Learning what a nanobody needs to hold an Omp19-domain protein

The target is an alkaline proteinase inhibitor/outer membrane lipoprotein Omp19 domain-containing protein from Histidinibacterium lentulum, possibly shown as one domain of the full protein. Every structure and every gain, loss or tie below is a computed estimate, not a measurement.

Target sequence: MAQPVAGAPPQGTAPAPASLQERLSGSRLDLREQGGDAEPMTMLLNADGTSQTSVAGLTLTARWQATGDQLCQTDVRFMGMPSDDPSPQCVRVAVSGDRITMTGPGSDGDPETMTGTITPL

The binder is a nanobody, numbered sequentially along the chain shown.

Starting design: QVQLQESGGGLVQAGGSLRLSCAASGSIKLSGVMTWYRQAPGKQREWVATMWPFWGRIYASSVEGRFTLSRDNAKNTVYLQMNSLKPEDTAVYYCNLRRRGAEYWGQGTQVTVSS

Computed backbone of the complex, before any changes:
């Protein structure tokens, strides 16, 4: 008489992160603008809510938060100069596996899109 | 080679508005870090605002709430909308692109704000 294999959850199914915040916390994003001509962008999204964004050898720092499908940065600092504006700077985010797509508003309604990868810090 | 050209400067009364434009020539898209600086006669160049991809728009405290950066991808142009202008905003305004370790400047556009 054969014993059944002990009941385990289906193989290959991992629970989805509970939120975008949880998915991106402690991650590095390596991004480039769709179309292949853009300067690469690297983002570090630290678990403590701080971030660093680097483009063209320049770095800004901020606080980050993800709510729903939006990734937002506040308290942005660049060249040692803080902004007094408390308004968050937000983009829409879609994640599929280790791939990420970020879409921000364009000035005339044309969205700008960057795509790339998510890796752990 | 990337060449940047500012336009939209002029004379305006205090409280007025101007929109500056920065366009790149050729086929190169404005996809690096774009910055506006200004320099009044006899003074050091002052950082005004920086546009990053997406994150995008950071302002010096002296212009926060009055100046707004925007981008028009179809025209490959970055704008600086300047509202509630003050005589202290009088300067030559320069746009700047940082890309692939190089720095590019436009020739500047004069903004004069009268009392």
């Amino acid at each position: 008489m054969a014993q059944p294999v002990a009941g385990a959850p289906p193989q290959g199914t991992a629970p989805a992160p509970a939120s975008l915040q949880e998915r991106l916390s402690g991650s590095r994003l390596d991004l480039r603008e769709q179309g292949g001509d853009a300067e690469p962008m690297t983002m570090l999204l630290n678990a403590d809510g701080t971030s660093q964004t680097s483009v063209a050898g320049l770095t800004l720092t901020a606080r980050w938060q993800a709510t729903g499908d939006q990734l937002c940065q506040t308290d942005v600092r660049f060249m040692g100069m803080p902004s007094d504006d408390p308004s968050p700077q937000c983009v829409r985010v879609a994640v599929s596996g280790d791939r990420i797509t970020m879409t921000g508003p364009g000035s005339d309604g044309d969205p700008e899109t960057m795509t790339g990868t998510i890796t752990p810090l | 080679q990337v060449q940047l050209q500012e336009s939209g400067g002029g004379l305006v009364q205090a409280g007025g508005s101007l929109r500056l434009s920065c366009a790149a020539s050729g086929s190169i898209k404005l996809s690096g870090v774009m910055t506006w600086y200004r320099q009044a006669p006899g003074k050091q160049r002052e950082w005004v605002a920086t546009m990053w991809p997406f994150w995008g728009r950071i302002y010096a405290s002296s212009v926060e709430g009055r100046f707004t950066l925007s981008r028009d991808n179809a025209k490959n142009t970055v704008y600086l909308q300047m509202n509630s202008l003050k005589p202290e905003d009088t300067a030559v305004y320069y746009c700047n692109l940082r890309r692939r370790g190089a720095e590019y400047w436009g020739q500047g556009t004069q903004v004069t704000v009268s009392s």

The target's site is a greasy patch with a charged rim. Strand residues such as Met41, Met43, Val55, Leu58, Val91, Met102 and Met114 offer hydrophobic surface, and Phe78 and Met81 add more from a loop. Around them lie acidic residues, including Asp37, Glu39, Asp84, Asp85, Asp108 and Glu112. In the starting model, the binder's CDR2 covers the greasy part with Trp52, Phe54 and Trp55, while CDR3 places arginines near Asp37. At each step, one mutation is made to the best design so far.

Step 1. Evaluate how R57S, in CDR2, affects this binder compared with the starting design.
Prediction: it probably outperforms it, so R57S is carried forward. Arg57 only grazes the target's Gln89, and Ser57 does the same. Nearby, Ile58 gains Phe78 and Arg71 gains Ser107, while Trp55 loses Thr53. One possible reading is that a long charged side chain earns little here, but the contacts do not settle it.

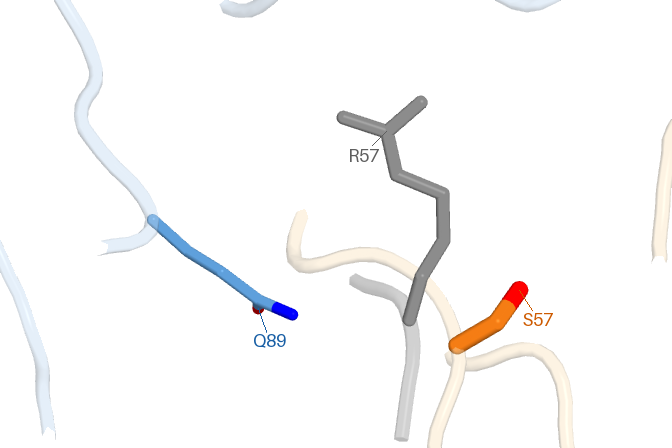
Close-up of R57S, with the old side chain in gray, the new one in orange and the target's Gln89 in blue. The close-ups each come from a single predicted structure, whose polar contacts are dashed; some don't hold up in repeat predictions, and the text doesn't count them.

Step 2. Does the W55L variant, also in CDR2, show enhanced affinity over the best design so far?
Prediction: no, diminished; Trp55 stays. Trp55 lies across the target's Met41, Met43, Leu71, Gln73, Gln89, Val91 and Met102. Leu55 reaches only Thr53 and Leu60. Leucine is greasy too, so the likely problem is size: it is too small to cover the same surface.

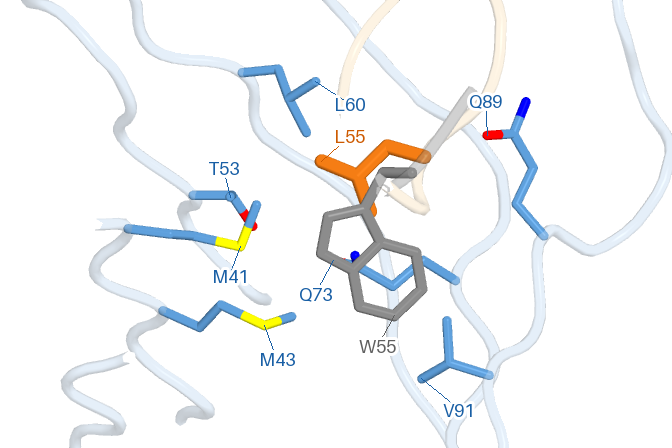
Close-up of W55L, with the target's Met41, Met43, Thr53, Leu60, Gln73, Gln89 and Val91.

Step 3. Is P53L, in CDR2 between Trp52 and Phe54, bad news for binding?
Prediction: yes, binding suffers, and Pro53 is kept. Pro53 rests on the target's Val55, whereas Leu53 turns to Met114. The neighbors change as well: Trp52 trades Thr59 for Thr53, and Phe54 loses Thr103. Proline is rigid and leucine is not, so the swap may loosen the loop that holds the two aromatics.

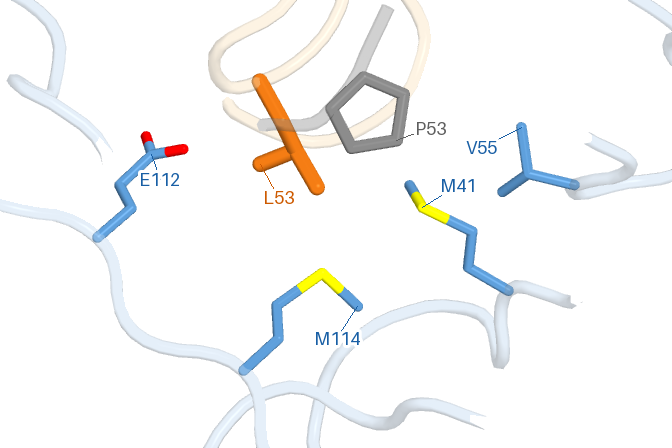
Close-up of P53L, with the target's Met41, Val55, Glu112 and Met114.

Step 4. Does binding to the target get worse or better with Y59W, at the end of CDR2?
Prediction: most likely neither, so Tyr59 remains. Tyr59 just brushes the target's Pro82, while Trp59 lies against Asp84. Ile58 also picks up Leu60, but Arg71 gives up its salt bridge with Glu112. These gains and losses may offset one another.

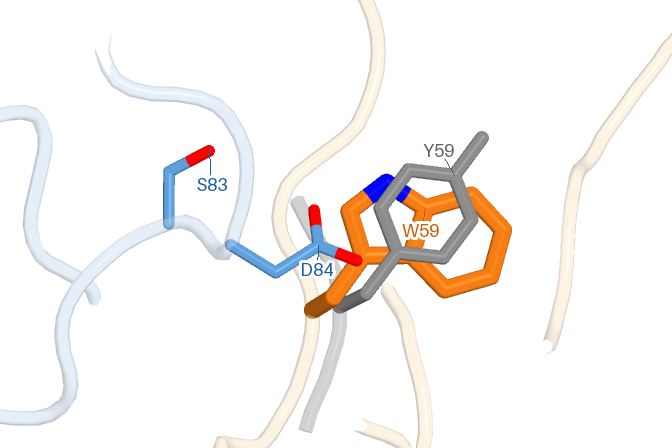
Close-up of Y59W, with the target's Ser83 and Asp84.

Step 5. What is the binding outcome of R99L, in CDR3?
Prediction: an improvement, and R99L joins the best design so far. Arg99 forms a salt bridge with the target's Asp37 and hydrogen-bonds to its backbone; Leu99 merely grazes Glu39. Elsewhere, Met51 gains Ser107 and the backbone of Phe54 pairs with that of Gly106, though Ile58 loses Val76. Losing a salt bridge would normally look costly. Perhaps Arg99 is partly redundant, since Arg100 also pairs with Asp37 in the starting model.

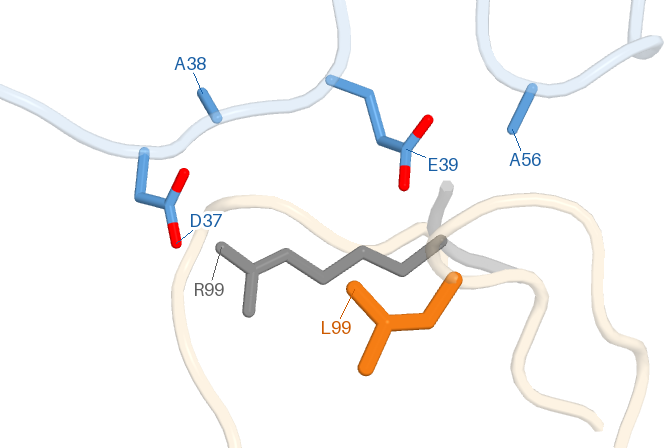
Close-up of R99L, with the target's Asp37, Ala38, Glu39 and Ala56.

Step 6. Evaluate how S31M, in CDR1, affects this binder compared with the best design so far.
Prediction: it probably underperforms, and Ser31 stays. Ser31 lies lightly beside the target's Asp37, Ala38 and Glu39. Met31 makes firmer contact with Ala38 and Glu112, but the whole pose shifts: Met51 loses Ser107, Phe54 loses Thr103, and Pro53 moves from Val55 to Met41. A bulky, greasy side chain probably fits poorly beside so many acids.

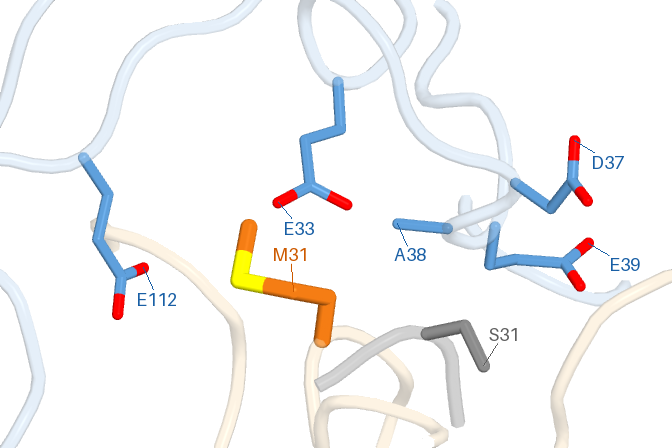
Close-up of S31M, with the target's Glu33, Asp37, Ala38, Glu39 and Glu112.

Step 7. Does the T35N variant, in CDR1, show enhanced affinity over the best design so far?
Prediction: no, diminished; Thr35 is kept. Thr35 touches the target's Phe78 closely, while Asn35 only skims Leu58. Trp47 gains Met79, but Met51 loses Ser107 and the Phe54 backbone loses its hydrogen bond with Gly106. Asparagine is more polar than threonine, which probably suits a place beside an aromatic ring less well.

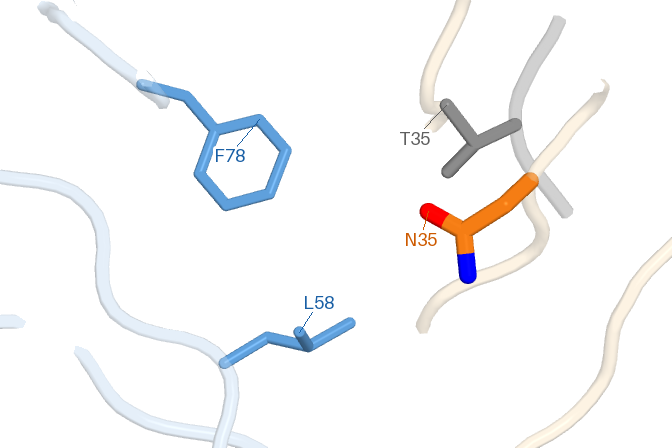
Close-up of T35N, with the target's Leu58 and Phe78.

Step 8. Is M51R, at the start of CDR2, bad news for binding?
Prediction: yes, binding suffers, so Met51 stays. Met51 sits against the target's Ser107. Arg51 instead forms a salt bridge with Asp110, an attractive trade on paper, yet the backbone hydrogen bond between Phe54 and Gly106 disappears. The new charge pair perhaps does not repay the disturbance to its surroundings.

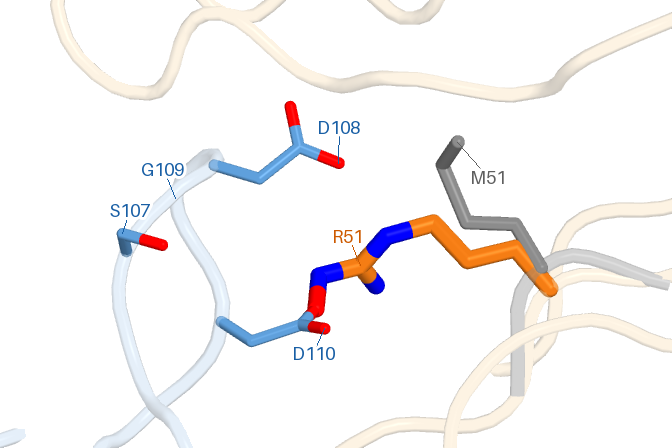
Close-up of M51R, with the target's Ser107, Asp108, Gly109 and Asp110.

Step 9. Does binding get worse or better with Y59N, a second mutation tried at this CDR2 position?
Prediction: most likely neither, and Tyr59 remains. Both residues hydrogen-bond through their backbone to the backbone of the target's Asp84, and Asn59 also rests against that residue. Lys29 gains a salt bridge with Asp37, while Trp52 loses Thr53 and Trp55 loses Leu71. Because the backbone bond survives, the side chain itself may matter little.

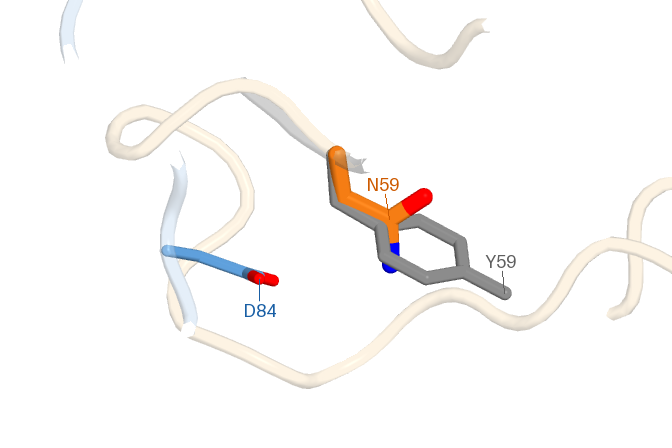
Close-up of Y59N, with the target's Asp84.

Step 10. What is the binding outcome of S31N, back in CDR1?
Prediction: a large reduction; Ser31 stays. Ser31 lightly touches the target's Asp37, Ala38 and Glu39, and Asn31 keeps only a faint touch on Ala38. Met51 again loses Ser107, and Phe54 its backbone bond with Gly106. Asparagine is polar like serine but larger, so size may count here, though such small contact changes do not fully explain so big a drop.

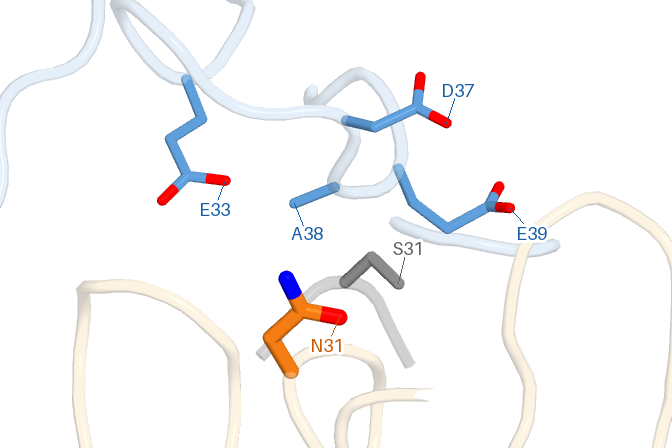
Close-up of S31N, with the target's Glu33, Asp37, Ala38 and Glu39.

Step 11. Evaluate how S31A, the smallest replacement at this position, affects the binder compared with the best design so far.
Prediction: it probably underperforms, and Ser31 is kept again. Ala31 gains a backbone-to-backbone hydrogen bond with the target's Glu39, and Glu64 gains contact with Asp84, so the contacts alone do not explain the loss. What alanine lacks is serine's hydroxyl, which may be useful beside this polar, acidic stretch.

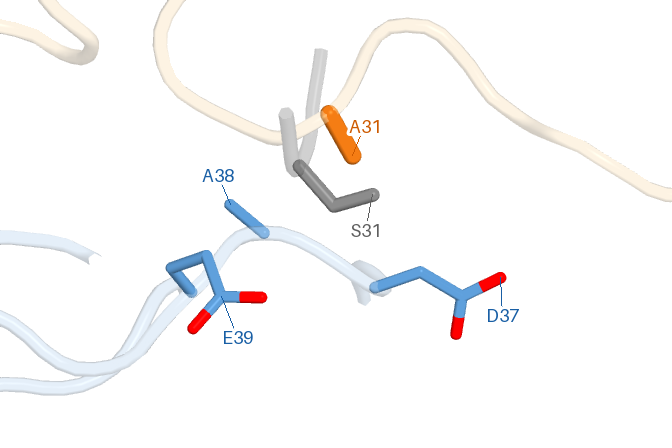
Close-up of S31A, with the target's Asp37, Ala38 and Glu39.

Step 12. Does the R98Y variant, in CDR3, show enhanced affinity over the best design so far?
Prediction: yes, enhanced, and R98Y is carried forward. Arg98 touches the target's Ala56 and Leu58 and hydrogen-bonds to the backbone of Ala56; Tyr98 keeps only the packing against Ala56. The pose shifts, however. Lys29 now forms a salt bridge with Glu33, Ser31 hydrogen-bonds to Glu33, and Trp47 reaches Met79, while Val33 loses Leu58 and Phe54 loses Thr103. The benefit may come largely from these new polar contacts in CDR1.

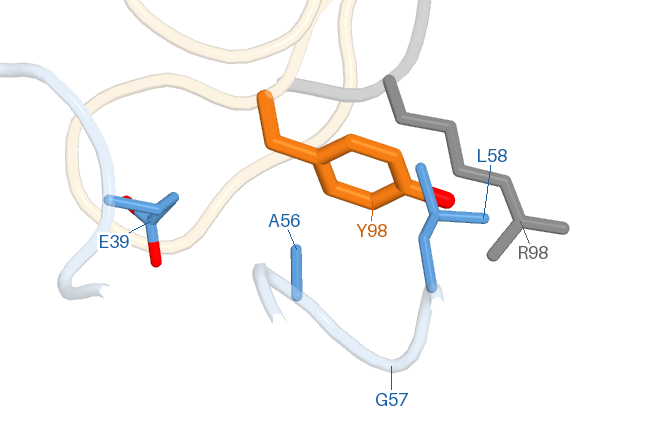
Close-up of R98Y, with the target's Glu39, Ala56, Gly57 and Leu58.

Step 13. Is Y98W, at the position just changed, bad news for binding?
Prediction: no, it is neutral news, and Tyr98 stays. Tyr98 rests on the target's Ala56; Trp98 does too, and adds Glu39. Both side chains are large and aromatic, which may be all this spot asks for.

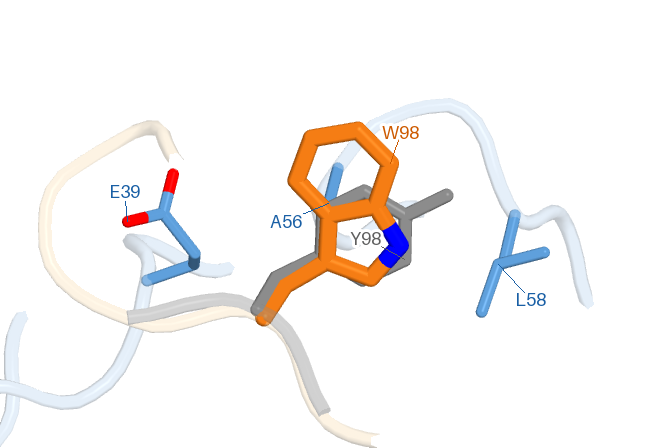
Close-up of Y98W, with the target's Glu39, Ala56 and Leu58.

Step 14. Does binding get worse or better with G56D, in CDR2 beside Trp55?
Prediction: worse, most likely, so Gly56 remains. Gly56 hardly meets the target's Gln89. Asp56 gains hydrogen bonds to Ser83 and Gln89, yet Trp52 loses Ser54, Trp55 loses Met41 and Asn73 loses Asp108. The new negative charge also sits close to Asp85, and that repulsion probably counts against it.

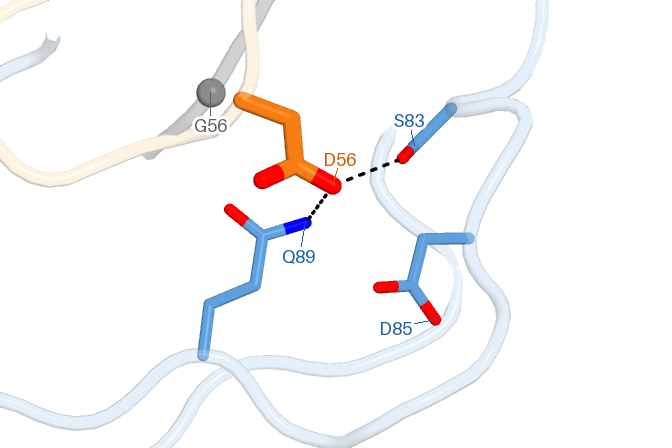
Close-up of G56D, with the target's Ser83, Asp85 and Gln89.

Step 15. What is the binding outcome of F54M, in the middle of CDR2?
Prediction: a large reduction; Phe54 stays. Phe54 is set among the target's Val91, Met102, Gly104, Glu112 and Met114. Met54 keeps much of that company and adds Met41, but Lys29 swaps Glu33 for Asp37 and Ser31 loses its bond to Glu33. Methionine is greasy but not aromatic, so the flat, rigid ring seems to matter.

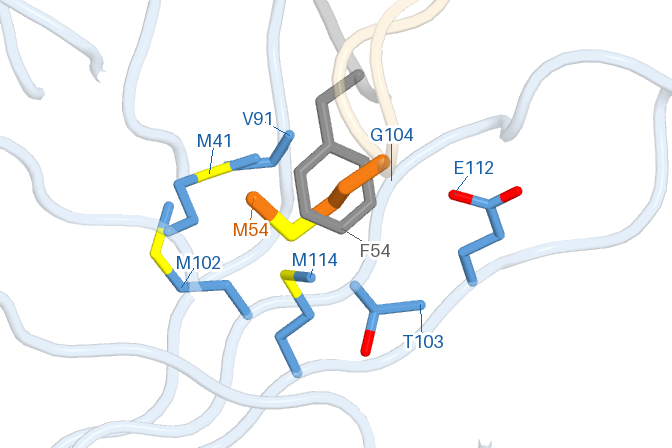
Close-up of F54M, with the target's Met41, Val91, Met102, Thr103, Gly104, Glu112 and Met114.

Step 16. Evaluate how W52Y, in CDR2, affects this binder compared with the best design so far.
Prediction: it probably underperforms by a wide margin, and Trp52 is kept. Trp52 spans the target's Thr53, Ser54, Val55, Leu58, Thr59, Leu60 and Phe78. Tyr52 holds Val55, Leu58, Leu60 and Phe78 and gains hydrogen bonds to the backbone, but Trp47 loses Met79 and Ile58 loses Met81. Tyrosine is aromatic but smaller, so tryptophan's breadth is probably what is missed.

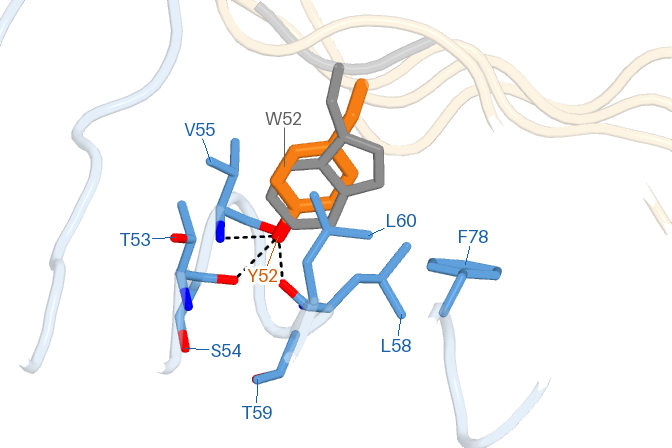
Close-up of W52Y, with the target's Thr53, Ser54, Val55, Leu58, Thr59, Leu60 and Phe78.

Step 17. Does the F54D variant show enhanced affinity over the best design so far?
Prediction: no, greatly diminished; Phe54 stays. Asp54 touches only the target's Glu112 and Met114, losing Val91, Met102 and Gly104. Lys29 also loses its salt bridge with Glu33. A small, negatively charged side chain suits neither the greasy surface nor the nearby Glu112, whose like charge should repel it.

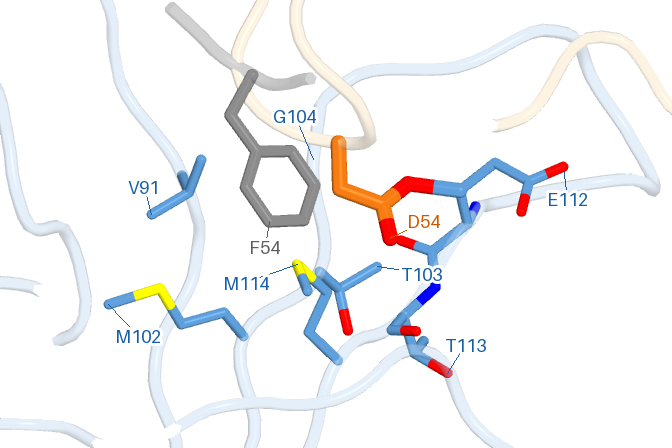
Close-up of F54D, with the target's Val91, Met102, Thr103, Gly104, Glu112, Thr113 and Met114.

The best design overall is therefore the one from step 12, carrying R57S, R99L and R98Y. It is predicted to be far better than the starting design.

Final design: QVQLQESGGGLVQAGGSLRLSCAASGSIKLSGVMTWYRQAPGKQREWVATMWPFWGSIYASSVEGRFTLSRDNAKNTVYLQMNSLKPEDTAVYYCNLYLRGAEYWGQGTQVTVSS

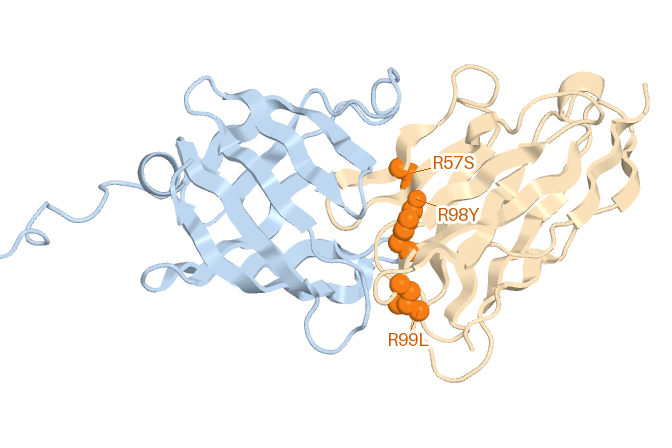
The whole final complex, with the target in pale blue, the binder in pale orange and the side chains that differ from the start as orange spheres.

What does this target want from a binder? The predictions favor a broad aromatic CDR2 over the greasy patch. Position 52 favors tryptophan over even tyrosine, position 54 favors phenylalanine over methionine or aspartate, and position 55 favors tryptophan over leucine. Proline at 53 and glycine at 56 do better than the single alternative tried at each. Position 31 favors serine, small and polar, over methionine, asparagine or alanine. Threonine at 35 and methionine at 51 also hold their places.

In CDR3, position 98 accepts tyrosine or tryptophan about equally, with tyrosine preferred to arginine, and position 99 prefers leucine to arginine. Arg100 keeps a salt bridge with the target's Asp37 in the final model, and Lys29 pairs with Glu33, but neither residue is varied, so their value is only suggested. Position 59 is tolerant. The predictions advise against shrinking the central aromatics, placing negative charge near the target's acids, or assuming that a new salt bridge or hydrogen bond pays for contacts lost around it.